# Mutating an antibody Fv against TraM

The target is the relaxosome protein TraM from the Klebsiella/Raoultella group.

Target sequence: MSKLEILTLKKAKSRTLQLSTLLMVISQNSVQEHERQSLVELAYDISCELASFMLEQEFPEVGHA

Starting Fv sequence: VH: EVQLVQSGAEVKKPGASVKVSCKASGYTFLAYKIHWVRQAPGQGLEWIGYIFPAFGTATYRRKFQGRVTMTADTSTSTVYMELSSLRSEDTAVYYCARRLLGSLHWAFDYWGQGTLVTVSS VL: DVQVTQSPSSLSASVGDRVTITCRSSQSVPYYFGIYYLSWYLHKPGKAPQLLIYEASNRASGVPDRFSGSGSGTDFTLTISSLQPEDFATYYCQQKENRTVTFGQGTKVEIK

Predicted structure:
Amino acid sequence: MSKLEILTLKKAKSRTLQLSTLLMVISQNSVQEHERQSLVELAYDISCELASFMLEQEFPEVGHA
Amino acid sequence: EVQLVQSGAEVKKPGASVKVSCKASGYTFLAYKIHWVRQAPGQGLEWIGYIFPAFGTATYRRKFQGRVTMTADTSTSTVYMELSSLRSEDTAVYYCARRLLGSLHWAFDYWGQGTLVTVSS
Amino acid sequence: DVQVTQSPSSLSASVGDRVTITCRSSQSVPYYFGIYYLSWYLHKPGKAPQLLIYEASNRASGVPDRFSGSGSGTDFTLTISSLQPEDFATYYCQQKENRTVTFGQGTKVEIK
Repeated sequence: MSKLEILTLKKAKSRTLQLSTLLMVISQNSVQEHERQSLVELAYDISCELASFMLEQEFPEVGHA
Repeated sequence: EVQLVQSGAEVKKPGASVKVSCKASGYTFLAYKIHWVRQAPGQGLEWIGYIFPAFGTATYRRKFQGRVTMTADTSTSTVYMELSSLRSEDTAVYYCARRLLGSLHWAFDYWGQGTLVTVSS
Repeated sequence: DVQVTQSPSSLSASVGDRVTITCRSSQSVPYYFGIYYLSWYLHKPGKAPQLLIYEASNRASGVPDRFSGSGSGTDFTLTISSLQPEDFATYYCQQKENRTVTFGQGTKVEIK
């Protein structure tokens, strides 16, 4: 029953922890500006995955369209 | 089963616009980004851009900026791509594709059947 | 912009052959959390492209284990361990860079 395209609660927890760590790194003065830009874009992608997970929880069975 | 069903083939004259639809089913429409990719005759695949239906926001490759508009209609689970100021080199098969979740990269796991757009005078 | 070049552009092979296709990027493929952002697709005329490999080495759902991906940095490889009749198609690699996507020019695999 496990599907690669389904975001589980365990995976959402992992993404939340990754996002927190990433934002802490982004806030450090030692990060170069071009690196910061790439890290911000990755953080945005993680936040979008979390939003997608929450949307799937709020609208279960929308897969029937 | 996930399905993306696109509108039918179009024949257009240079300077006109075309609007291709992509109707999604079998998954949570709002949760997945939809990308558009085209293939001109004898050419490889070319990425155009994407829309995130949950936010109604889109990102386009620079080459298409100003000529392409992507929109989403959540009530019908349908994404639209409109390309304006058509030229003969815009003749191509246009695909919509769903972005895979959970991998943090932009892989496309399900694709529409393609829509042939022919631009000729 | 990133340029992605596949090698060879075409090849002829027989059923049962081992086939190797390479993908070279003009810049290092993004690498975060131990993952390369590179994918492989199979495409037959008149049909939609099909995802084979994502994250450089993960097979997509339903893809047979004869398909494998590997590589690092700028050089990546798709291998088909034993070519089957349904595998004659054009193969594309795909790189993601920030908020853009670039496909390689394609590798056509033809029956000998």

All structures and outcomes here are predicted rather than measured, and real binding may differ.

## L:I35Y

Is the L:I35Y variant predicted to hold onto the target as well as before? Yes, just as well. Neither isoleucine nor tyrosine makes a lasting target contact from this CDR-L1 position, so the starting Fv remains the working design. (H: and L: mark the binder's heavy and light chains, each numbered sequentially; target residues have no prefix.)

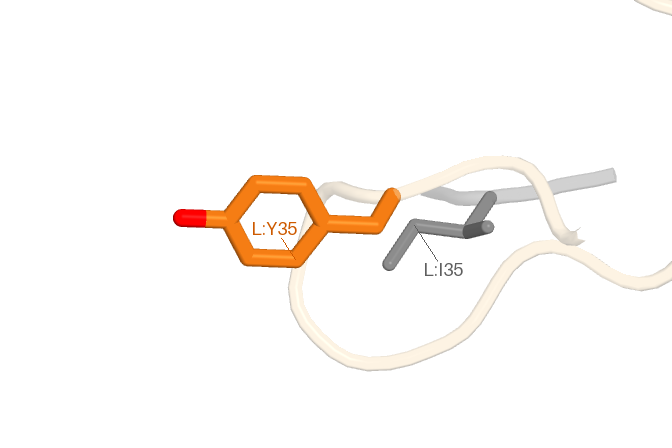
L:I35Y, with the old side chain gray and the new one orange; target residues, blue in other close-ups, are too distant to appear. The close-ups each come from a single predicted structure, whose polar contacts are dashed; the text follows the consensus of the predictions, so the two can differ.

## L:R99M

Is L:R99M likely to strengthen binding? No, it is probably neutral. In CDR-L3, methionine rests against E41 and Y44 as arginine does, but cannot form the salt bridge to D45. New hydrogen bonds from H:T28 and H:K33 may offset that loss.

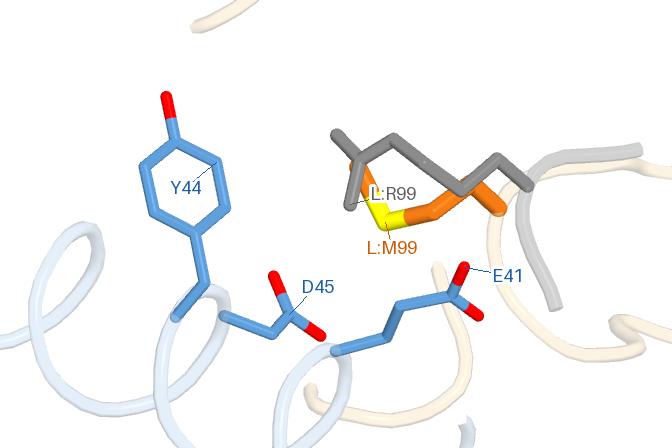
L:R99M beside E41, Y44 and D45.

## H:L104K

Does H:L104K make this a better or a worse predicted binder? A worse one. The CDR-H3 leucine lies against R15 and I46. The lysine variant cannot be placed reliably on the target, so lost nonpolar contact is only a possible cause.

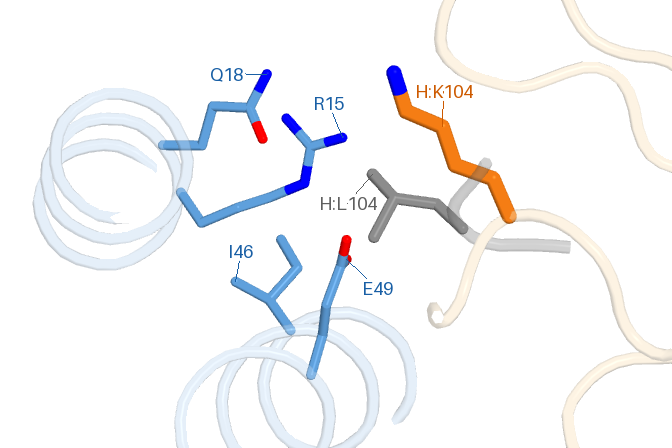
H:L104K with R15, Q18, I46 and E49.

## H:F55I and H:G102K

Should H:F55I with H:G102K be considered a downgrade? No, it is modelled as a lateral move. In CDR-H2, phenylalanine's contact with C48 gives way to isoleucine grazing Y44. In CDR-H3, the backbone at H:102 trades hydrogen bonds with R15 and E49 for bonding to K11, while H:T28 gains a bond to the F59 backbone. These changes may cancel, and neither mutation is kept.

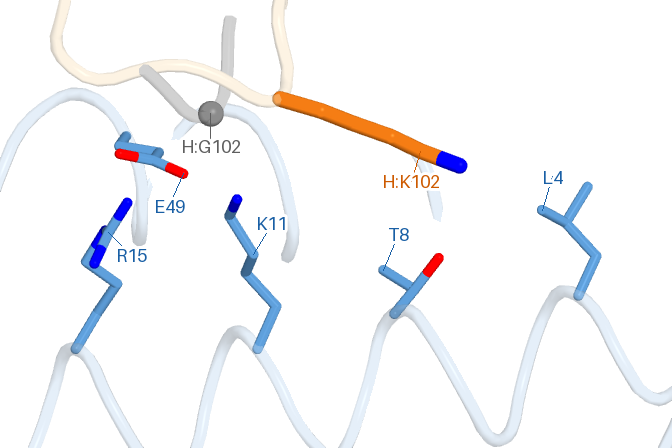
H:G102K with L4, T8, K11, R15 and E49.

## H:S103K

Is the H:S103K variant expected to hold on as well as the working design? Yes, about equally. Serine only brushes R15 and E49, whereas lysine hydrogen-bonds to E49, through its backbone rather than its charged tip. H:T28 gains a bond to the F59 backbone, but L:R99 loses its bridge to D45, perhaps evening things out.

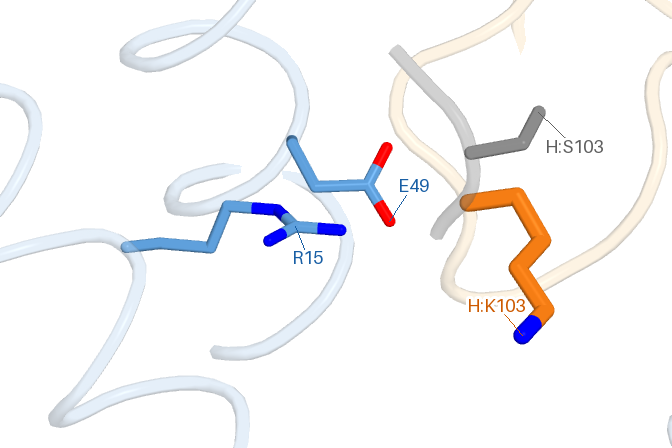
H:S103K near R15 and E49.

## H:L104R

Is H:L104R likely to strengthen binding? No, it probably changes little. Leucine's contacts with R15 and I46 give way to a positive charge close to the positive R15, and L:R99 loses its bridge to D45. The contacts do not explain why arginine is tolerated where lysine is not.

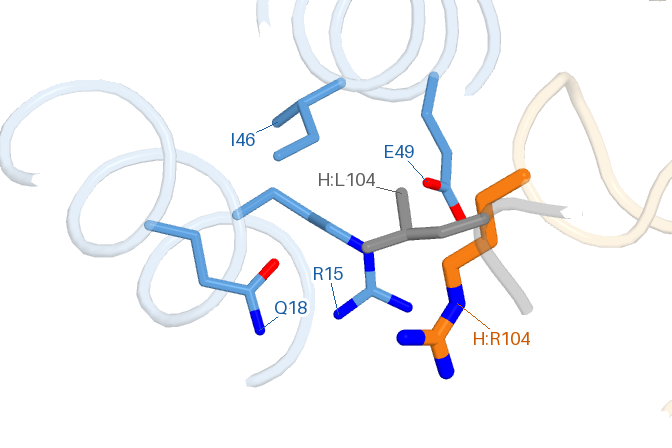
H:L104R with R15, Q18, I46 and E49.

## H:T28N

Would you expect H:T28N to give a better or a worse binder? A better one, by prediction. In CDR-H1, threonine leans on E56, while asparagine hydrogen-bonds to the backbone of L55 and F59. Its amide can both donate and accept hydrogen bonds, which plausibly suits backbone exposed near the end of a helix.

Nearby, H:K33 gains hydrogen bonds to S52 and the C48 backbone, H:A31 moves its packing from S52 to L55, and H:F52 leaves C48. H:T28N joins the working design.

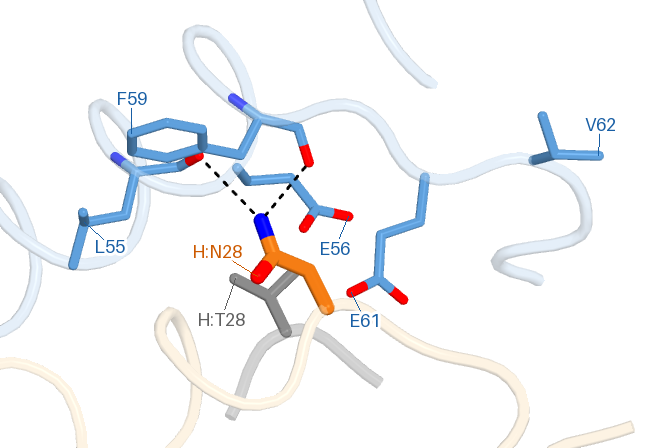
H:T28N among L55, E56, F59, E61 and V62.

## H:K33F and H:A58T

Is H:K33F with H:A58T a step down from the new working design? No, the prediction is essentially level. Phenylalanine keeps lysine's packing against C48 but gives up its hydrogen bonds and its salt bridge to E49. Added contacts of H:Y32 with E56 and H:L104 with E49 may compensate. H:58 has no stable target contact either way, and neither mutation is carried forward.

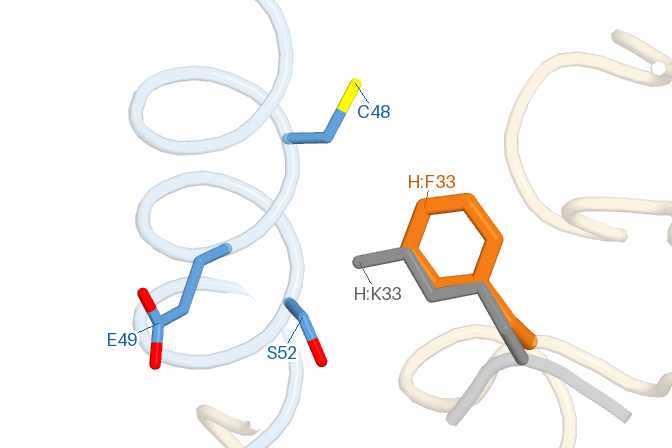
H:K33F beside C48, E49 and S52.

## H:K33G and H:L101Y

Does the variant with H:K33G and H:L101Y still hold on as well? No, it is predicted to hold less well. Glycine removes the side chain that engages C48, E49 and S52, and tyrosine puts a larger ring where leucine meets S52 and F53. The resulting pose is uncertain, and either mutation could be responsible.

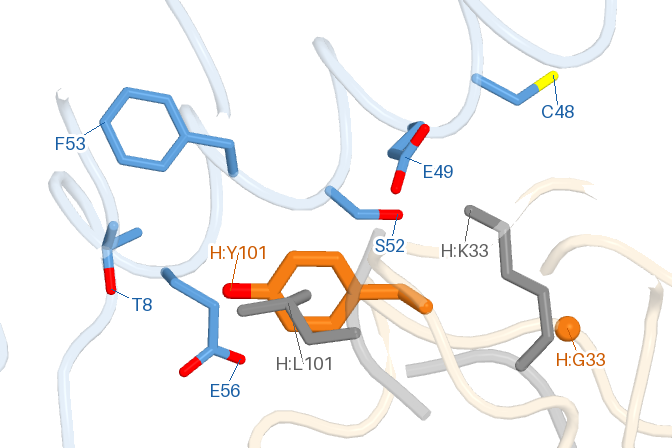
H:K33G and H:L101Y with T8, C48, E49, S52, F53 and E56.

## H:S103P

Is H:S103P likely to strengthen binding? No, it probably weakens it greatly. Serine only skims E49, so there is little direct contact to lose. Proline restricts the backbone and may force a shape that this version of CDR-H3 accommodates poorly, though no dependable pose is available to check that.

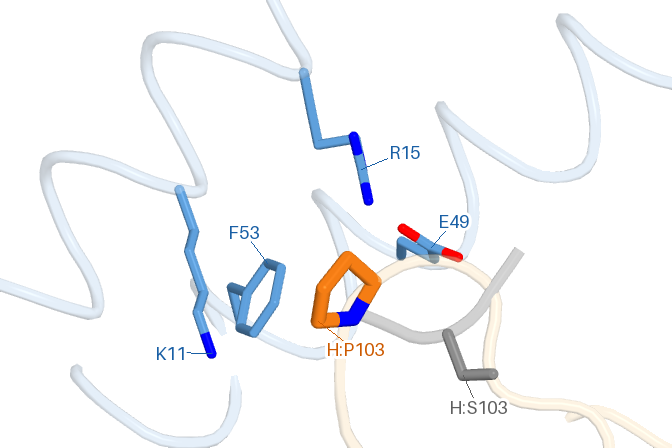
H:S103P with K11, R15, E49 and F53.

## H:N28S and L:R99Q

Do H:N28S and L:R99Q make a better or a worse binder? A worse one, as computed. The shorter serine loses asparagine's hydrogen bonds to the L55 and F59 backbone. Glutamine replaces the D45 salt bridge with a hydrogen bond, and H:L101 loses touch with F53. Since methionine is tolerated at L:99 in the starting Fv, H:N28S seems the likelier cause, but the pair leaves that open.

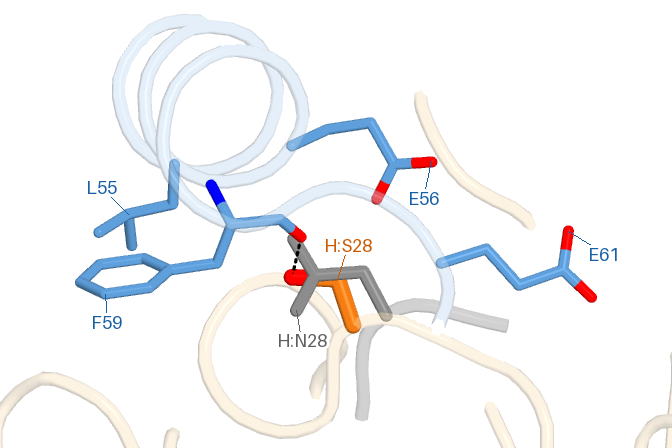
H:N28S near L55, E56, F59 and E61.

## H:Y32I and L:F33Y

Should H:Y32I with L:F33Y count as a downgrade? Yes, a predicted downgrade. In the working design, H:Y32 hardly reaches E56, while L:F33 sits against Q18 and I46. Losing the first ring or adding a hydroxyl to the second could hurt, but the variant's placement is too uncertain to tell.

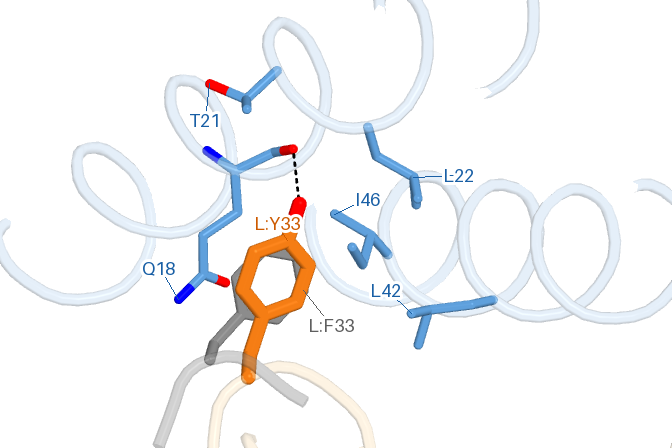
L:F33Y with Q18, T21, L22, L42 and I46.

## H:L101P

Is the H:L101P variant expected to keep its hold on the target? No, it holds on less well. Leucine lies against S52 and F53, whereas proline meets E5 and I6 in a shifted pose. H:K33 also loses its bridge to E49. Proline's short, rigid ring appears to be a poor substitute for leucine's reach.

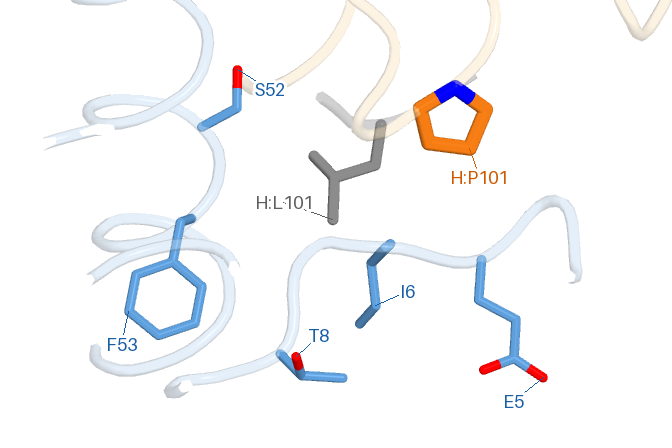
H:L101P with E5, I6, T8, S52 and F53.

## L:I35Y on the H:T28N background

Is L:I35Y likely to strengthen binding with H:N28 in place? No, it is probably neutral again. Neither side chain settles against the target, and the working design still carries only H:T28N.

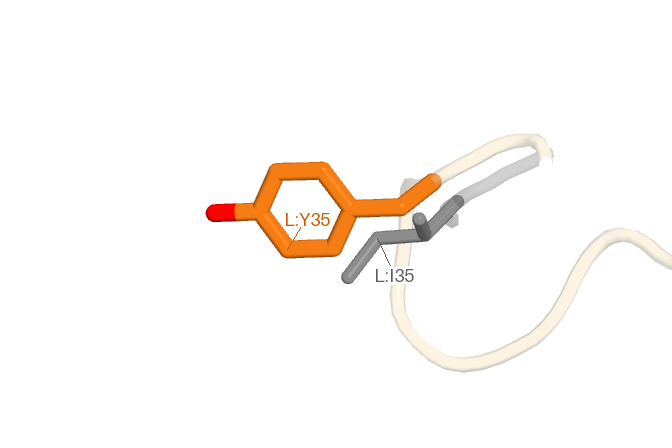
L:I35Y, with no target residue near enough to draw.

## H:R99H

Does H:R99H give a better or a worse predicted binder? Neither; it stays comparable. This CDR-H3 arginine forms a salt bridge with E49, while histidine finds no lasting partner on the target. H:K33 loses its polar contacts too, but H:Y32 settles against E56 and H:F52 against C48. The bridges to E49 therefore look replaceable.

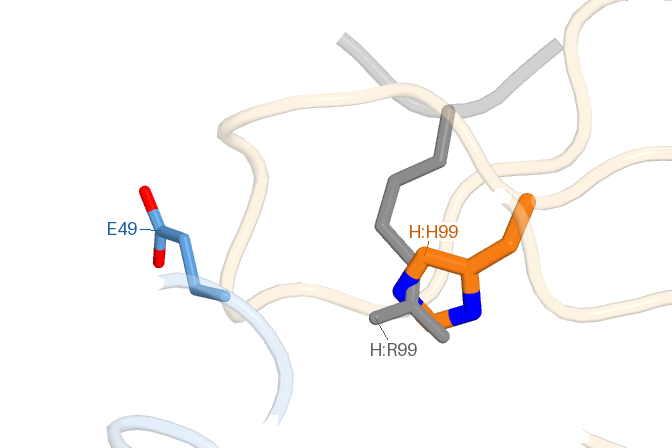
H:R99H near E49.

## H:R99G

Is H:R99G a downgrade from the working design? No, it is a predicted upgrade. Like histidine, glycine gives up the E49 bridge, with the same losses at H:K33 and gains at H:Y32 and H:F52. In addition, the H:S103 backbone hydrogen-bonds to E49.

Removing arginine seems insufficient as an explanation, since histidine does that too. Glycine may give CDR-H3 the room or flexibility to settle better. H:R99G is carried forward.

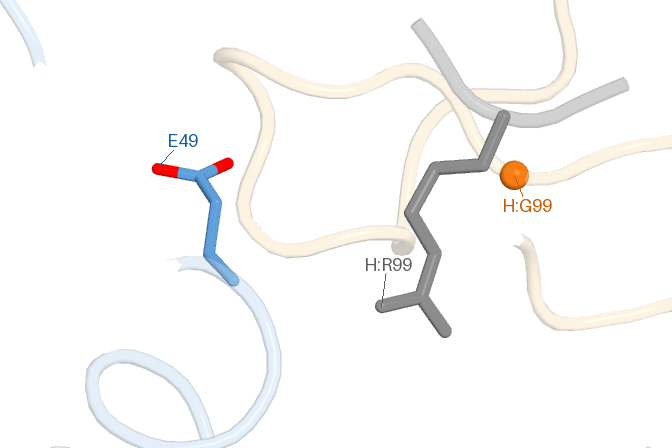
H:R99G near E49.

## H:K33F and H:S103P

Does the variant with H:K33F and H:S103P still hold on as well? Yes, and even better in the prediction. The binder shifts on the target. Phenylalanine covers E49 and S52 as well as C48, and proline trades serine's backbone hydrogen bond for packing against K11, A12, R15 and E49. H:F52 gains A51 and S52, and H:F55 gains C48, while H:G102 loses its bonds to R15 and E49 and H:L104 leaves R15.

Broader packing may outweigh the lost bonds, though neither mutation can be credited alone. Proline's very different outcome here suggests that it depends on H:G99, H:F33 or both. The pair joins the working design.

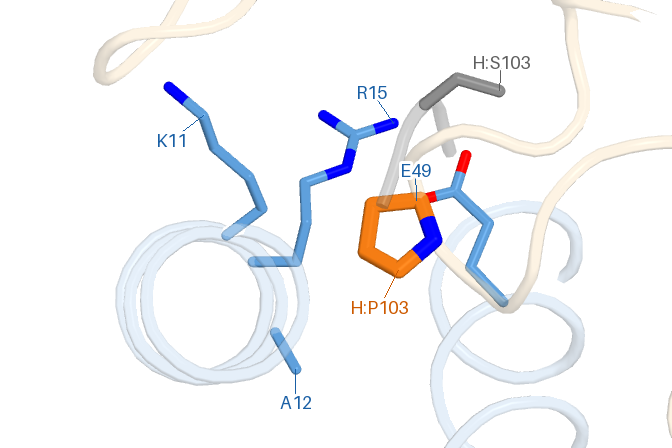
H:S103P with K11, A12, R15 and E49, the old binder overlaid on the new pose.

## H:L101G

Is H:L101G likely to strengthen binding? No, it probably weakens it severely. Leucine now touches T8, S52, F53 and E56, linking two helical stretches of the target, and glycine keeps none of this. The pose moves, H:F33 and H:F52 lose S52, and H:L100 loses L4. New contacts, including a bridge from L:K96 to D45, apparently cannot replace this anchor, so leucine stays.

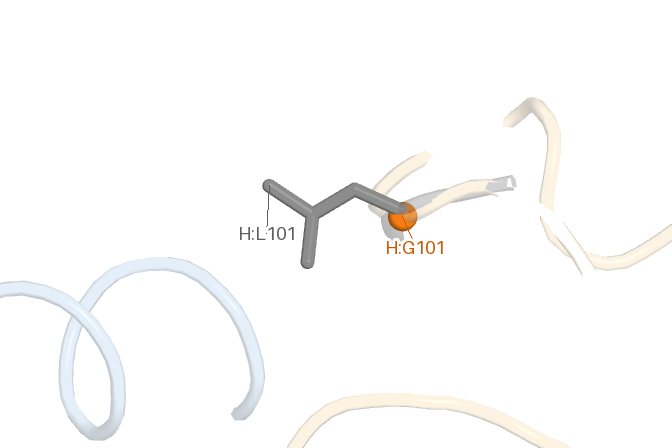
H:L101G, the old binder overlaid on the new pose, with no target residue near enough to draw.

## What TraM wants from a binder

The best design carries H:T28N, H:K33F, H:R99G and H:S103P. It is predicted to bind far better than the start, with a confidently modelled interface.

Final sequence: VH: EVQLVQSGAEVKKPGASVKVSCKASGYNFLAYFIHWVRQAPGQGLEWIGYIFPAFGTATYRRKFQGRVTMTADTSTSTVYMELSSLRSEDTAVYYCARGLLGPLHWAFDYWGQGTLVTVSS VL: DVQVTQSPSSLSASVGDRVTITCRSSQSVPYYFGIYYLSWYLHKPGKAPQLLIYEASNRASGVPDRFSGSGSGTDFTLTISSLQPEDFATYYCQQKENRTVTFGQGTKVEIK

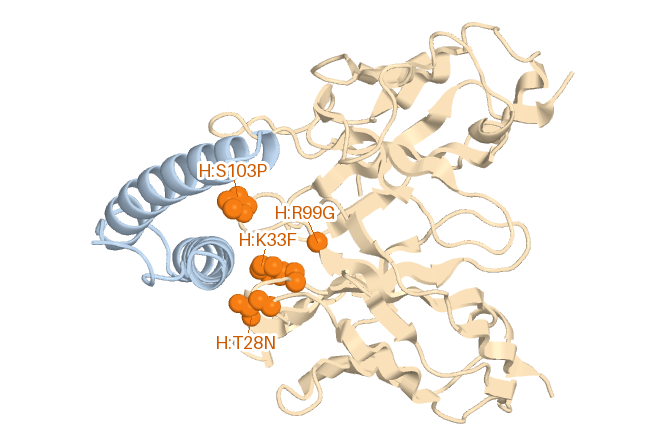
The final complex, with the target pale blue, the binder pale orange and the mutated side chains as orange spheres.

The predictions favor aromatic and nonpolar side chains along the helix from Y44 to E56. H:F33, H:F52 and H:F55 gather around C48, flanked by hydrogen bonds from H:T57 to Y44 and H:Y32 to E56. The backbones of H:A31 and H:G102 bond to S52, and near the helix end, asparagine at H:28 bonds to the L55 backbone.

In CDR-H3, they favor leucine at H:101, glycine at H:99, and proline at H:103 when accompanied by H:G99 and H:F33. H:L100, H:L104 and L:Y54 cover the patch formed by L4, L7 and T8. The light chain also supplies complementary charges, L:E55 for K11 and L:R99 for E41 and D45, although the arginine appears replaceable in the starting Fv.

The predictions disfavor glycine or proline at H:101, lysine at H:104 in the starting Fv, and H:S103P without its companions. Overall, they suggest that a close fit to this target's helices matters more than preserving every salt bridge.